# Fitting a nanobody to a charged helix on a DUF3303 protein

A surface rich in lysine and arginine poses an awkward chemical problem. These side chains are flexible and well hydrated, and a binder that covers them must make up for the water it displaces. The site considered here, on a bacterial DUF3303 domain-containing protein, is such a surface: a helix carrying D31, K32, K35, A36 and R37 runs through C38 into a strand at R39.

Target sequence: MWYISVFDAKESASRSDLNRERAEWVRKNMDKTLKARCRTVKRYEVLGSSPQKIFLVIETDDPAALNLLSVHFGDIWNSVTHPVVDREIAAALEEDHSVIGG

Starting nanobody: EVQLQASGGGLVQAGGSLRLSCAASGSGFKVLVMAWYRQSPGKERELVAKSADDYTLYADSVKGRFTISNDAAKNTVDLQMNSLKPEDTAVYYCNAWVEDLDSDYLDKYDVWGQGTQVTVSS

Structure prediction before any mutation:
Amino acid sequence: MWYISVFDAKESASRSDLNRERAEWVRKNMDKTLKARCRTVKRYEVLGSSPQKIFLVIETDDPAALNLLSVHFGDIWNSVTHPVVDREIAAALEEDHSVIGG
Amino acid sequence: EVQLQASGGGLVQAGGSLRLSCAASGSGFKVLVMAWYRQSPGKERELVAKSADDYTLYADSVKGRFTISNDAAKNTVDLQMNSLKPEDTAVYYCNAWVEDLDSDYLDKYDVWGQGTQVTVSS
């Protein structure tokens, strides 16, 4: 199943806090952990954003792996994770009519 | 630079077993994750299994039949395939996600093997 996680750095987070968290991410090799537990992991950093903003696009059959993100980022990032589907508008219309009794 | 060498494919009867092996060779890299993918005619390449340290991940279609194992000291990954079915027929690709040790920024990238044919006859 596919997920989009949106991370917004808290306005209260200092540059020092953000740098320390990035260093800890590298030290813990969290990229390796996500890559191992998920089918697909893509990270997009918003250019020129202050505070910083990150999108993660994740495909996984183990949604518990998403807790690694919230545990690691929760102190200085606001985050929201959305389960998502890739549907064309016409296909979505047909499917939703059949489910809702349309 | 890193290269992957895969072996162990072939023809086997349904219900039989095969063991695929893959070795990463070269210099200036560290293997982080190793995986097996497969591609059947007319289908997209799909993940079969991943292995990294204590983590393993399997496709639902192979759970209980296939076992992935790695040897970090040798940079090898094996796939033991038991109870093979005709639908397991595919080209199997070894994959490694590696860290470039010569990079100041610890760049990471995928490396792919050439693929090995597995054919399961009824």

Residues are numbered sequentially along each chain, without an antibody numbering scheme. All structures and outcomes here are computed, and none has been tested experimentally. Each variant makes one or more swaps in the nanobody and is compared with the working design, the best so far.

## CDR2 and the end of the target helix

The first swap is L57→I, where the binder's leucine rests against target R37. The predicted gain is large, and I57 enters the working design. Isoleucine keeps that contact and reaches target C38 and R39 too. Binder Y55 picks up target A36 as V33 loses it, and binder D60 forms a salt bridge with R39, though binder K63 also comes near that like charge. Branching closer to the backbone probably seats the side chain better here.

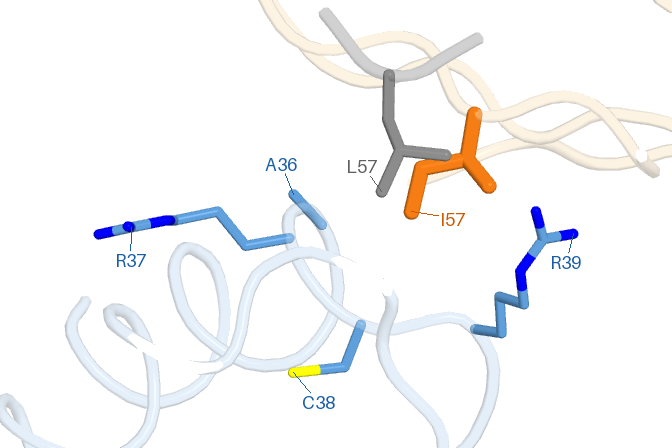
L57→I beside target A36, R37, C38 and R39, with the old side chain gray, the new one orange and target residues blue. Throughout, dashed lines are the polar contacts of just the one model drawn; a bond that most other predictions lack is treated as absent in the text.

Next door, Y58→D replaces a tyrosine whose backbone hydrogen-bonds to target R39. The predicted effect is negative, so Y58 stays. Aspartate retains the backbone bond, and the contacts do not explain the loss.

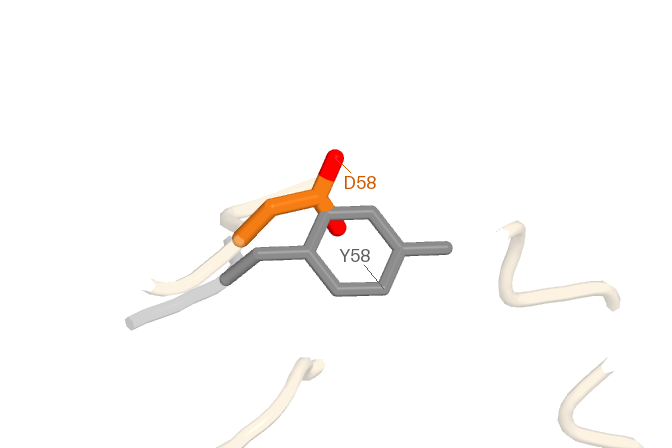
Y58→D, with no target residue close enough to be drawn.

## CDR3 and target D31

W97→R and K108→W are made together. The binder's tryptophan lies across target D31, K32 and K35, while its lysine touches D31 and forms a salt bridge with it. This variant is predicted to be severely damaging and has no reliable bound arrangement. It plausibly suffers from putting a positive charge near two target lysines while removing D31's partner, but the two effects cannot be separated.

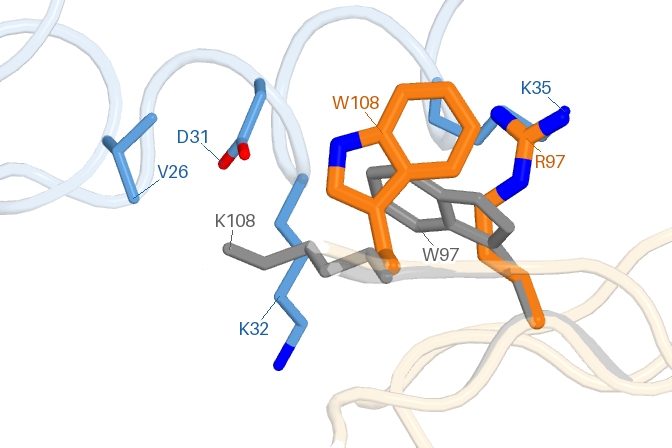
W97→R and K108→W laid onto the earlier design's pose, with target V26, D31, K32 and K35.

Another variant combines L106→G, at a position without lasting target contact, with K108→R, at the salt bridge to D31. The pair is predicted to be advantageous, and both swaps are kept. R108 preserves the bridge and adds a hydrogen bond to target N29, G106 grazes target V26, and binder K50 now packs against A36. Arginine's broad guanidinium group may serve several partners at once, although glycine could also help by letting the loop relax.

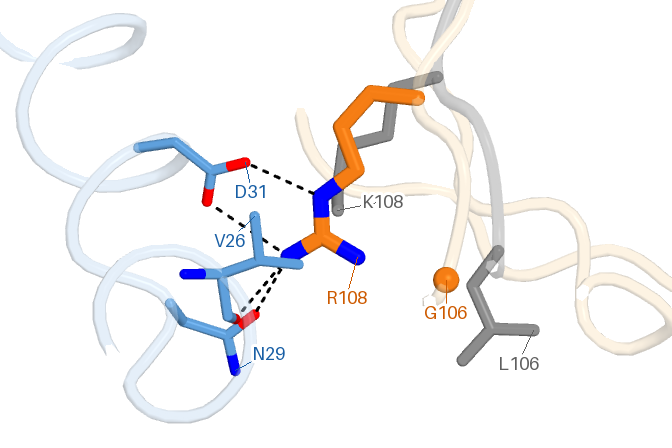
K108→R and L106→G near target V26, N29 and D31.

## Along the face of the helix

V33→F and D53→E lengthen two binder side chains: the valine that packs against target K35 and the aspartate that pairs with target K32. A large loss is predicted, and the complex can no longer be modelled with confidence. The ring may crowd the helix, or the longer acid may misplace its charge.

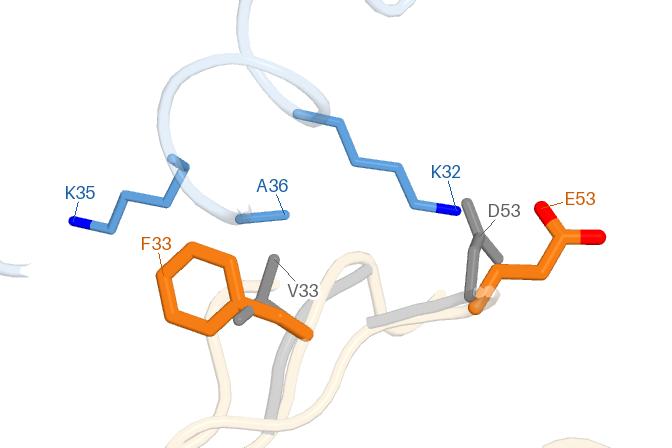
V33→F and D53→E laid onto the earlier design's pose, with target K32, K35 and A36.

R108→T changes the residue bonded to target N29 and D31, and comes with D110→Y, where the aspartate only brushes target K35. The predicted effect is strongly negative, with no dependable pose. Threonine lacks arginine's reach and charge, a likely cause, though removing an acid near K35 may contribute.

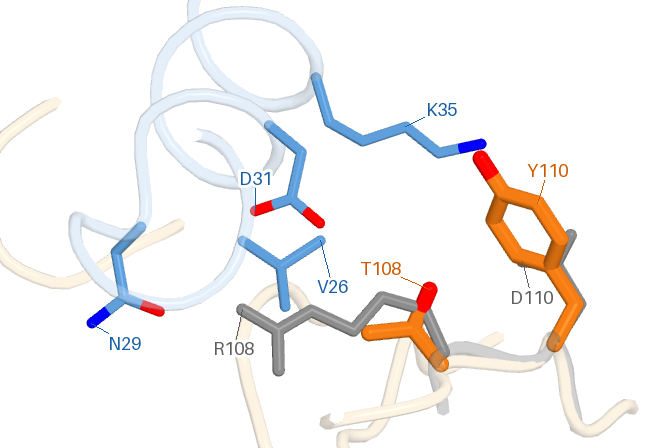
R108→T and D110→Y laid onto the earlier design's pose, with target V26, N29, D31 and K35.

Y55→T alters the ring covering target T33, A36 and R37, while R108→S again replaces the partner of N29 and D31. Together they are predicted to be very damaging. T55 hardly reaches A36, and S108 makes no lasting contact. Binder A52 settles against A36, but V33 loses target K35. Both replacements seem too short to do the work of the originals.

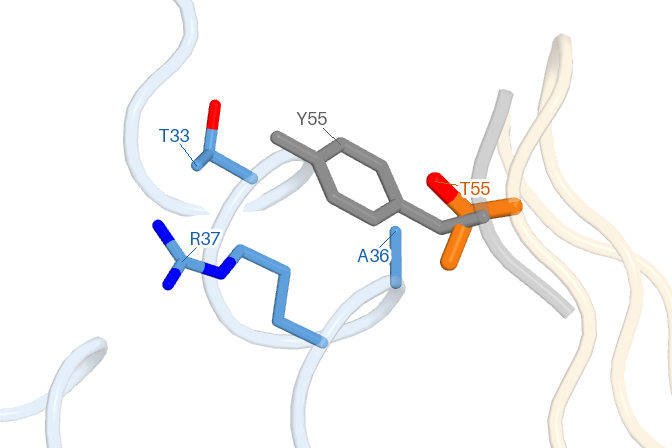
Y55→T beside target T33, A36 and R37.

In the binder, L32→F enlarges a residue resting on target K32, and A52→M enlarges one that just reaches target A36. The outcome is a large predicted loss. F32 still meets K32 and M52 packs against both K32 and A36, yet binder V33 loses K35. The added bulk may shift the helix out of its seat, so a new contact need not mean a better fit.

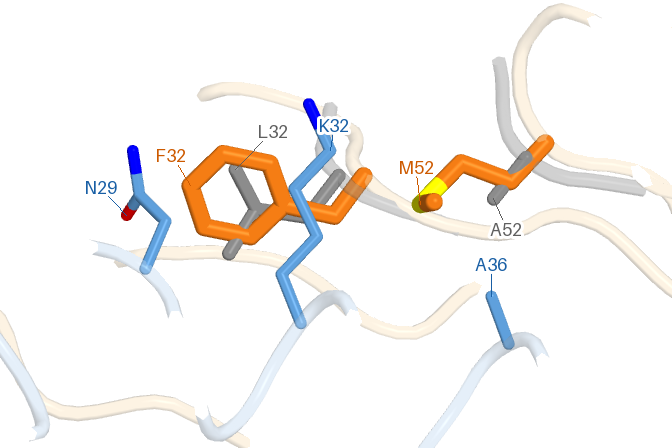
A52→M and L32→F near target N29, K32 and A36.

## The edges of CDR2 and CDR3

D54→E and D107→Y change two binder aspartates, neither in steady contact with the target. The predicted effect is positive, and both swaps join the working design. The new residues make no steady contact either, leaving the gain unexplained. An influence on loop shape or overall charge is possible, but neither swap can be credited alone.

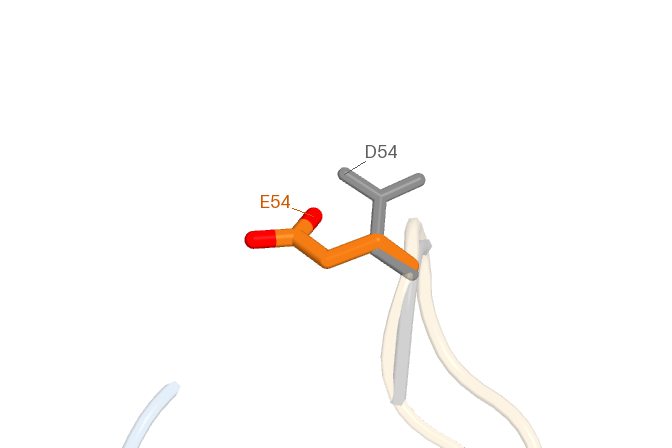
D54→E, with no target residue close enough to be drawn.

## CDR2 from target K32 to R39

D53→H, made alone, replaces the binder's salt-bridge partner for target K32. It is predicted to be highly damaging, and no trustworthy pose emerges. A mostly neutral histidine cannot supply the negative charge and takes more room. With the earlier variant containing glutamate, this suggests that a short acid suits the position.

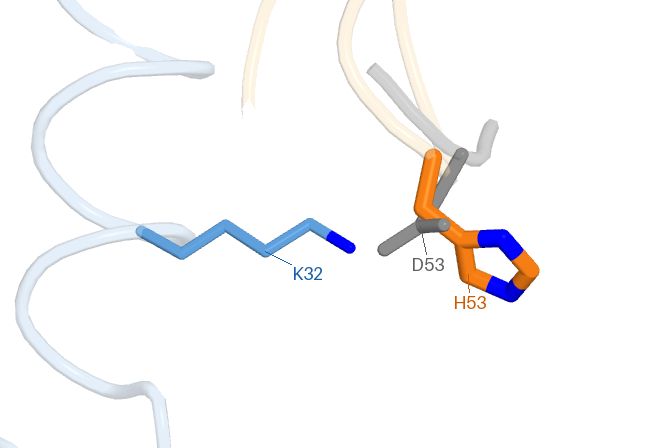
D53→H laid onto the earlier design's pose, with target K32.

Y55→G removes the binder side chain that now packs against target A36 and R37. The predicted loss is large, and the nanobody's placement becomes uncertain. Glycine offers no surface to those residues and may also loosen the loop.

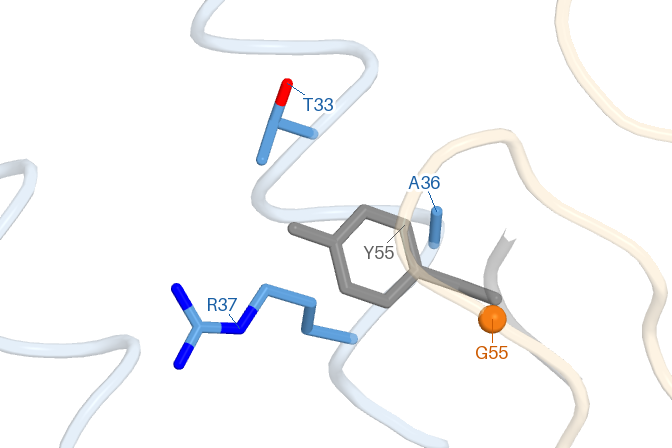
Y55→G laid onto the earlier design's pose, with target T33, A36 and R37.

K50→M and I57→M act on the same stretch of target. The binder's lysine hydrogen-bonds to the backbone of K35, C38 and R39, and its isoleucine lies against R37, C38 and R39. The predicted effect is sharply negative, again without a reliable pose. Carbonyl oxygens exposed at the end of a helix welcome a positive hydrogen-bond donor, which methionine cannot provide. Losing isoleucine's compact shape may add to the cost.

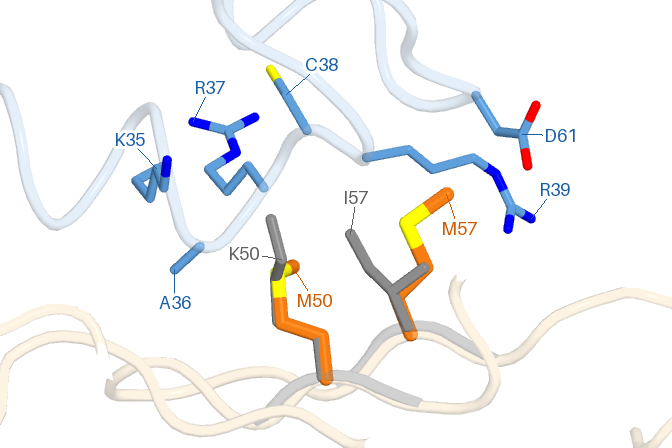
K50→M and I57→M laid onto the earlier design's pose, with target K35, A36, R37, C38, R39 and D61.

Y55→F takes only the hydroxyl from the ring lying on target A36 and R37. It is predicted to be tolerated, with about the same result, and the working design keeps tyrosine. Phenylalanine makes the same contacts. Set beside the threonine and glycine variants, this points to the aromatic ring as the useful part.

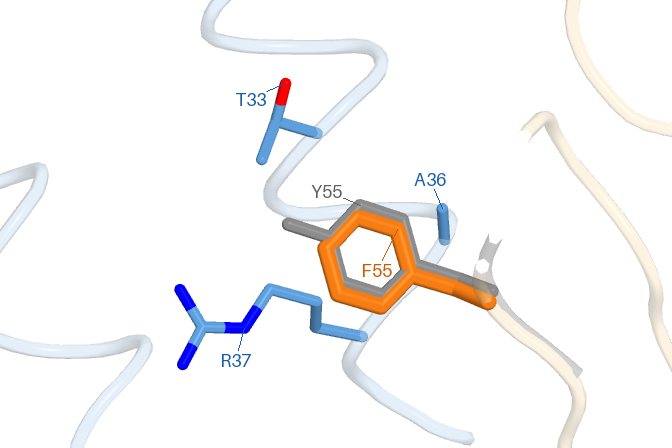
Y55→F beside target T33, A36 and R37.

## Packing around the helix

A52→H and G106→V enlarge small binder residues that lightly touch the target, the alanine at K32 and A36 and the glycine at V26. A large loss is predicted. H52 packs against K32 and A36 and hydrogen-bonds to K32, while V106 packs against V26. Binder R108 gains packing on D31, and D110 pairs with K35. However, the D53–K32 salt bridge disappears, as do V33's contact with K35 and a hydrogen bond from R108 to the V26 backbone. The larger residues appear to displace more useful interactions than they create.

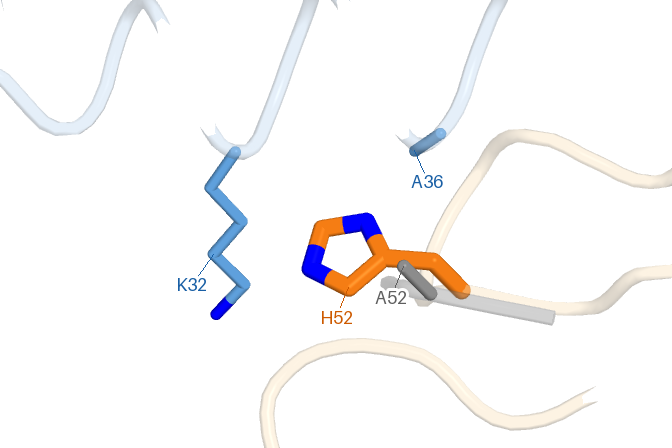
A52→H beside target K32 and A36.

V33→Q changes the valine against target K35 and is paired with Y58→D, at the backbone bond to target R39. This variant is predicted to be severely damaging, and its binding mode is unresolved. Y58→D was already unfavorable alone, but the greater loss here suggests that a longer, polar residue at binder position 33 adds to the harm.

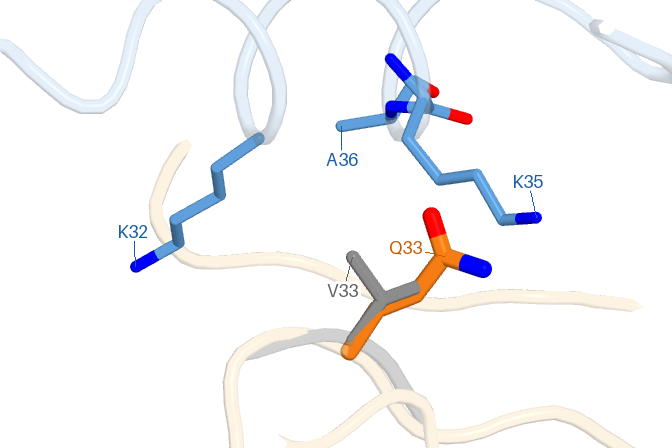
V33→Q laid onto the earlier design's pose, with target K32, K35 and A36.

L32→I alters the binder residue on target K32, while I57→L restores the original residue against R37, C38 and R39. The predicted effect is strongly negative. I32 keeps its contact, but L57 loses R37. Binder R108 gives up its bond to the V26 backbone while gaining packing on D31, and D110 pairs with K35. The result agrees with the first variant's preference for isoleucine at 57, though a share for L32→I cannot be excluded.

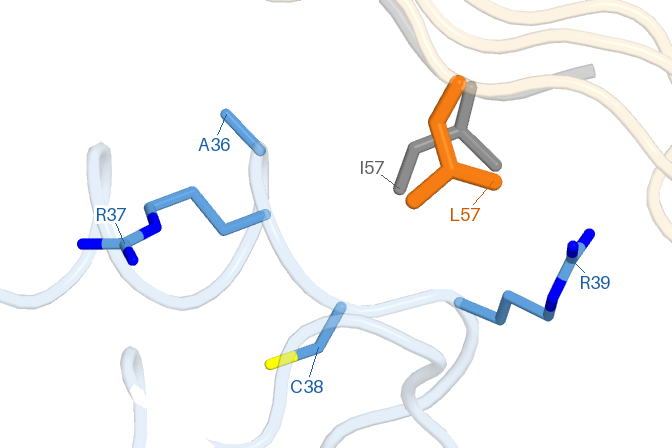
I57→L beside target A36, R37, C38 and R39.

## The assembled interface

The best design overall carries D54→E, L57→I, L106→G, D107→Y and K108→R. It shows a large predicted gain over the starting nanobody, and its interface is modelled with confidence.

Final nanobody: EVQLQASGGGLVQAGGSLRLSCAASGSGFKVLVMAWYRQSPGKERELVAKSADEYTIYADSVKGRFTISNDAAKNTVDLQMNSLKPEDTAVYYCNAWVEDLDSDYGYRYDVWGQGTQVTVSS

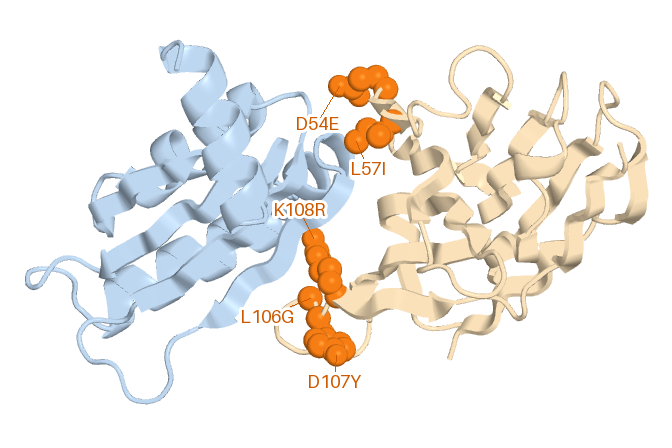
The final complex, with the target pale blue, the binder pale orange and side chains that differ from the start as orange spheres.

## What this target wants

The predictions favor charged side chains of the appropriate reach. Binder position 53 suits an aspartate for target K32, and 108 suits a long positive residue, here arginine, for target D31, N29 and the V26 backbone. Binder K50 donates hydrogen bonds to the backbone at the helix's end, while D60 and the backbone of Y58 engage target R39.

Between these polar contacts, the predictions favor close nonpolar packing: isoleucine at binder position 57 against target R37 to R39, and tyrosine or phenylalanine at 55 over A36 and R37. The binder's W97, L32 and V33 cover the helix around D31, K32 and K35, and L47 rests on R39.

The predictions argue against removing the charges at binder positions 50, 53 and 108, shrinking the ring at 55, putting aspartate at 58, or lengthening the side chains at 33 and 52. The evidence is firmest for 53, 55, 57 and 58, which were changed alone; the rest is inferred from paired swaps and modelled contacts.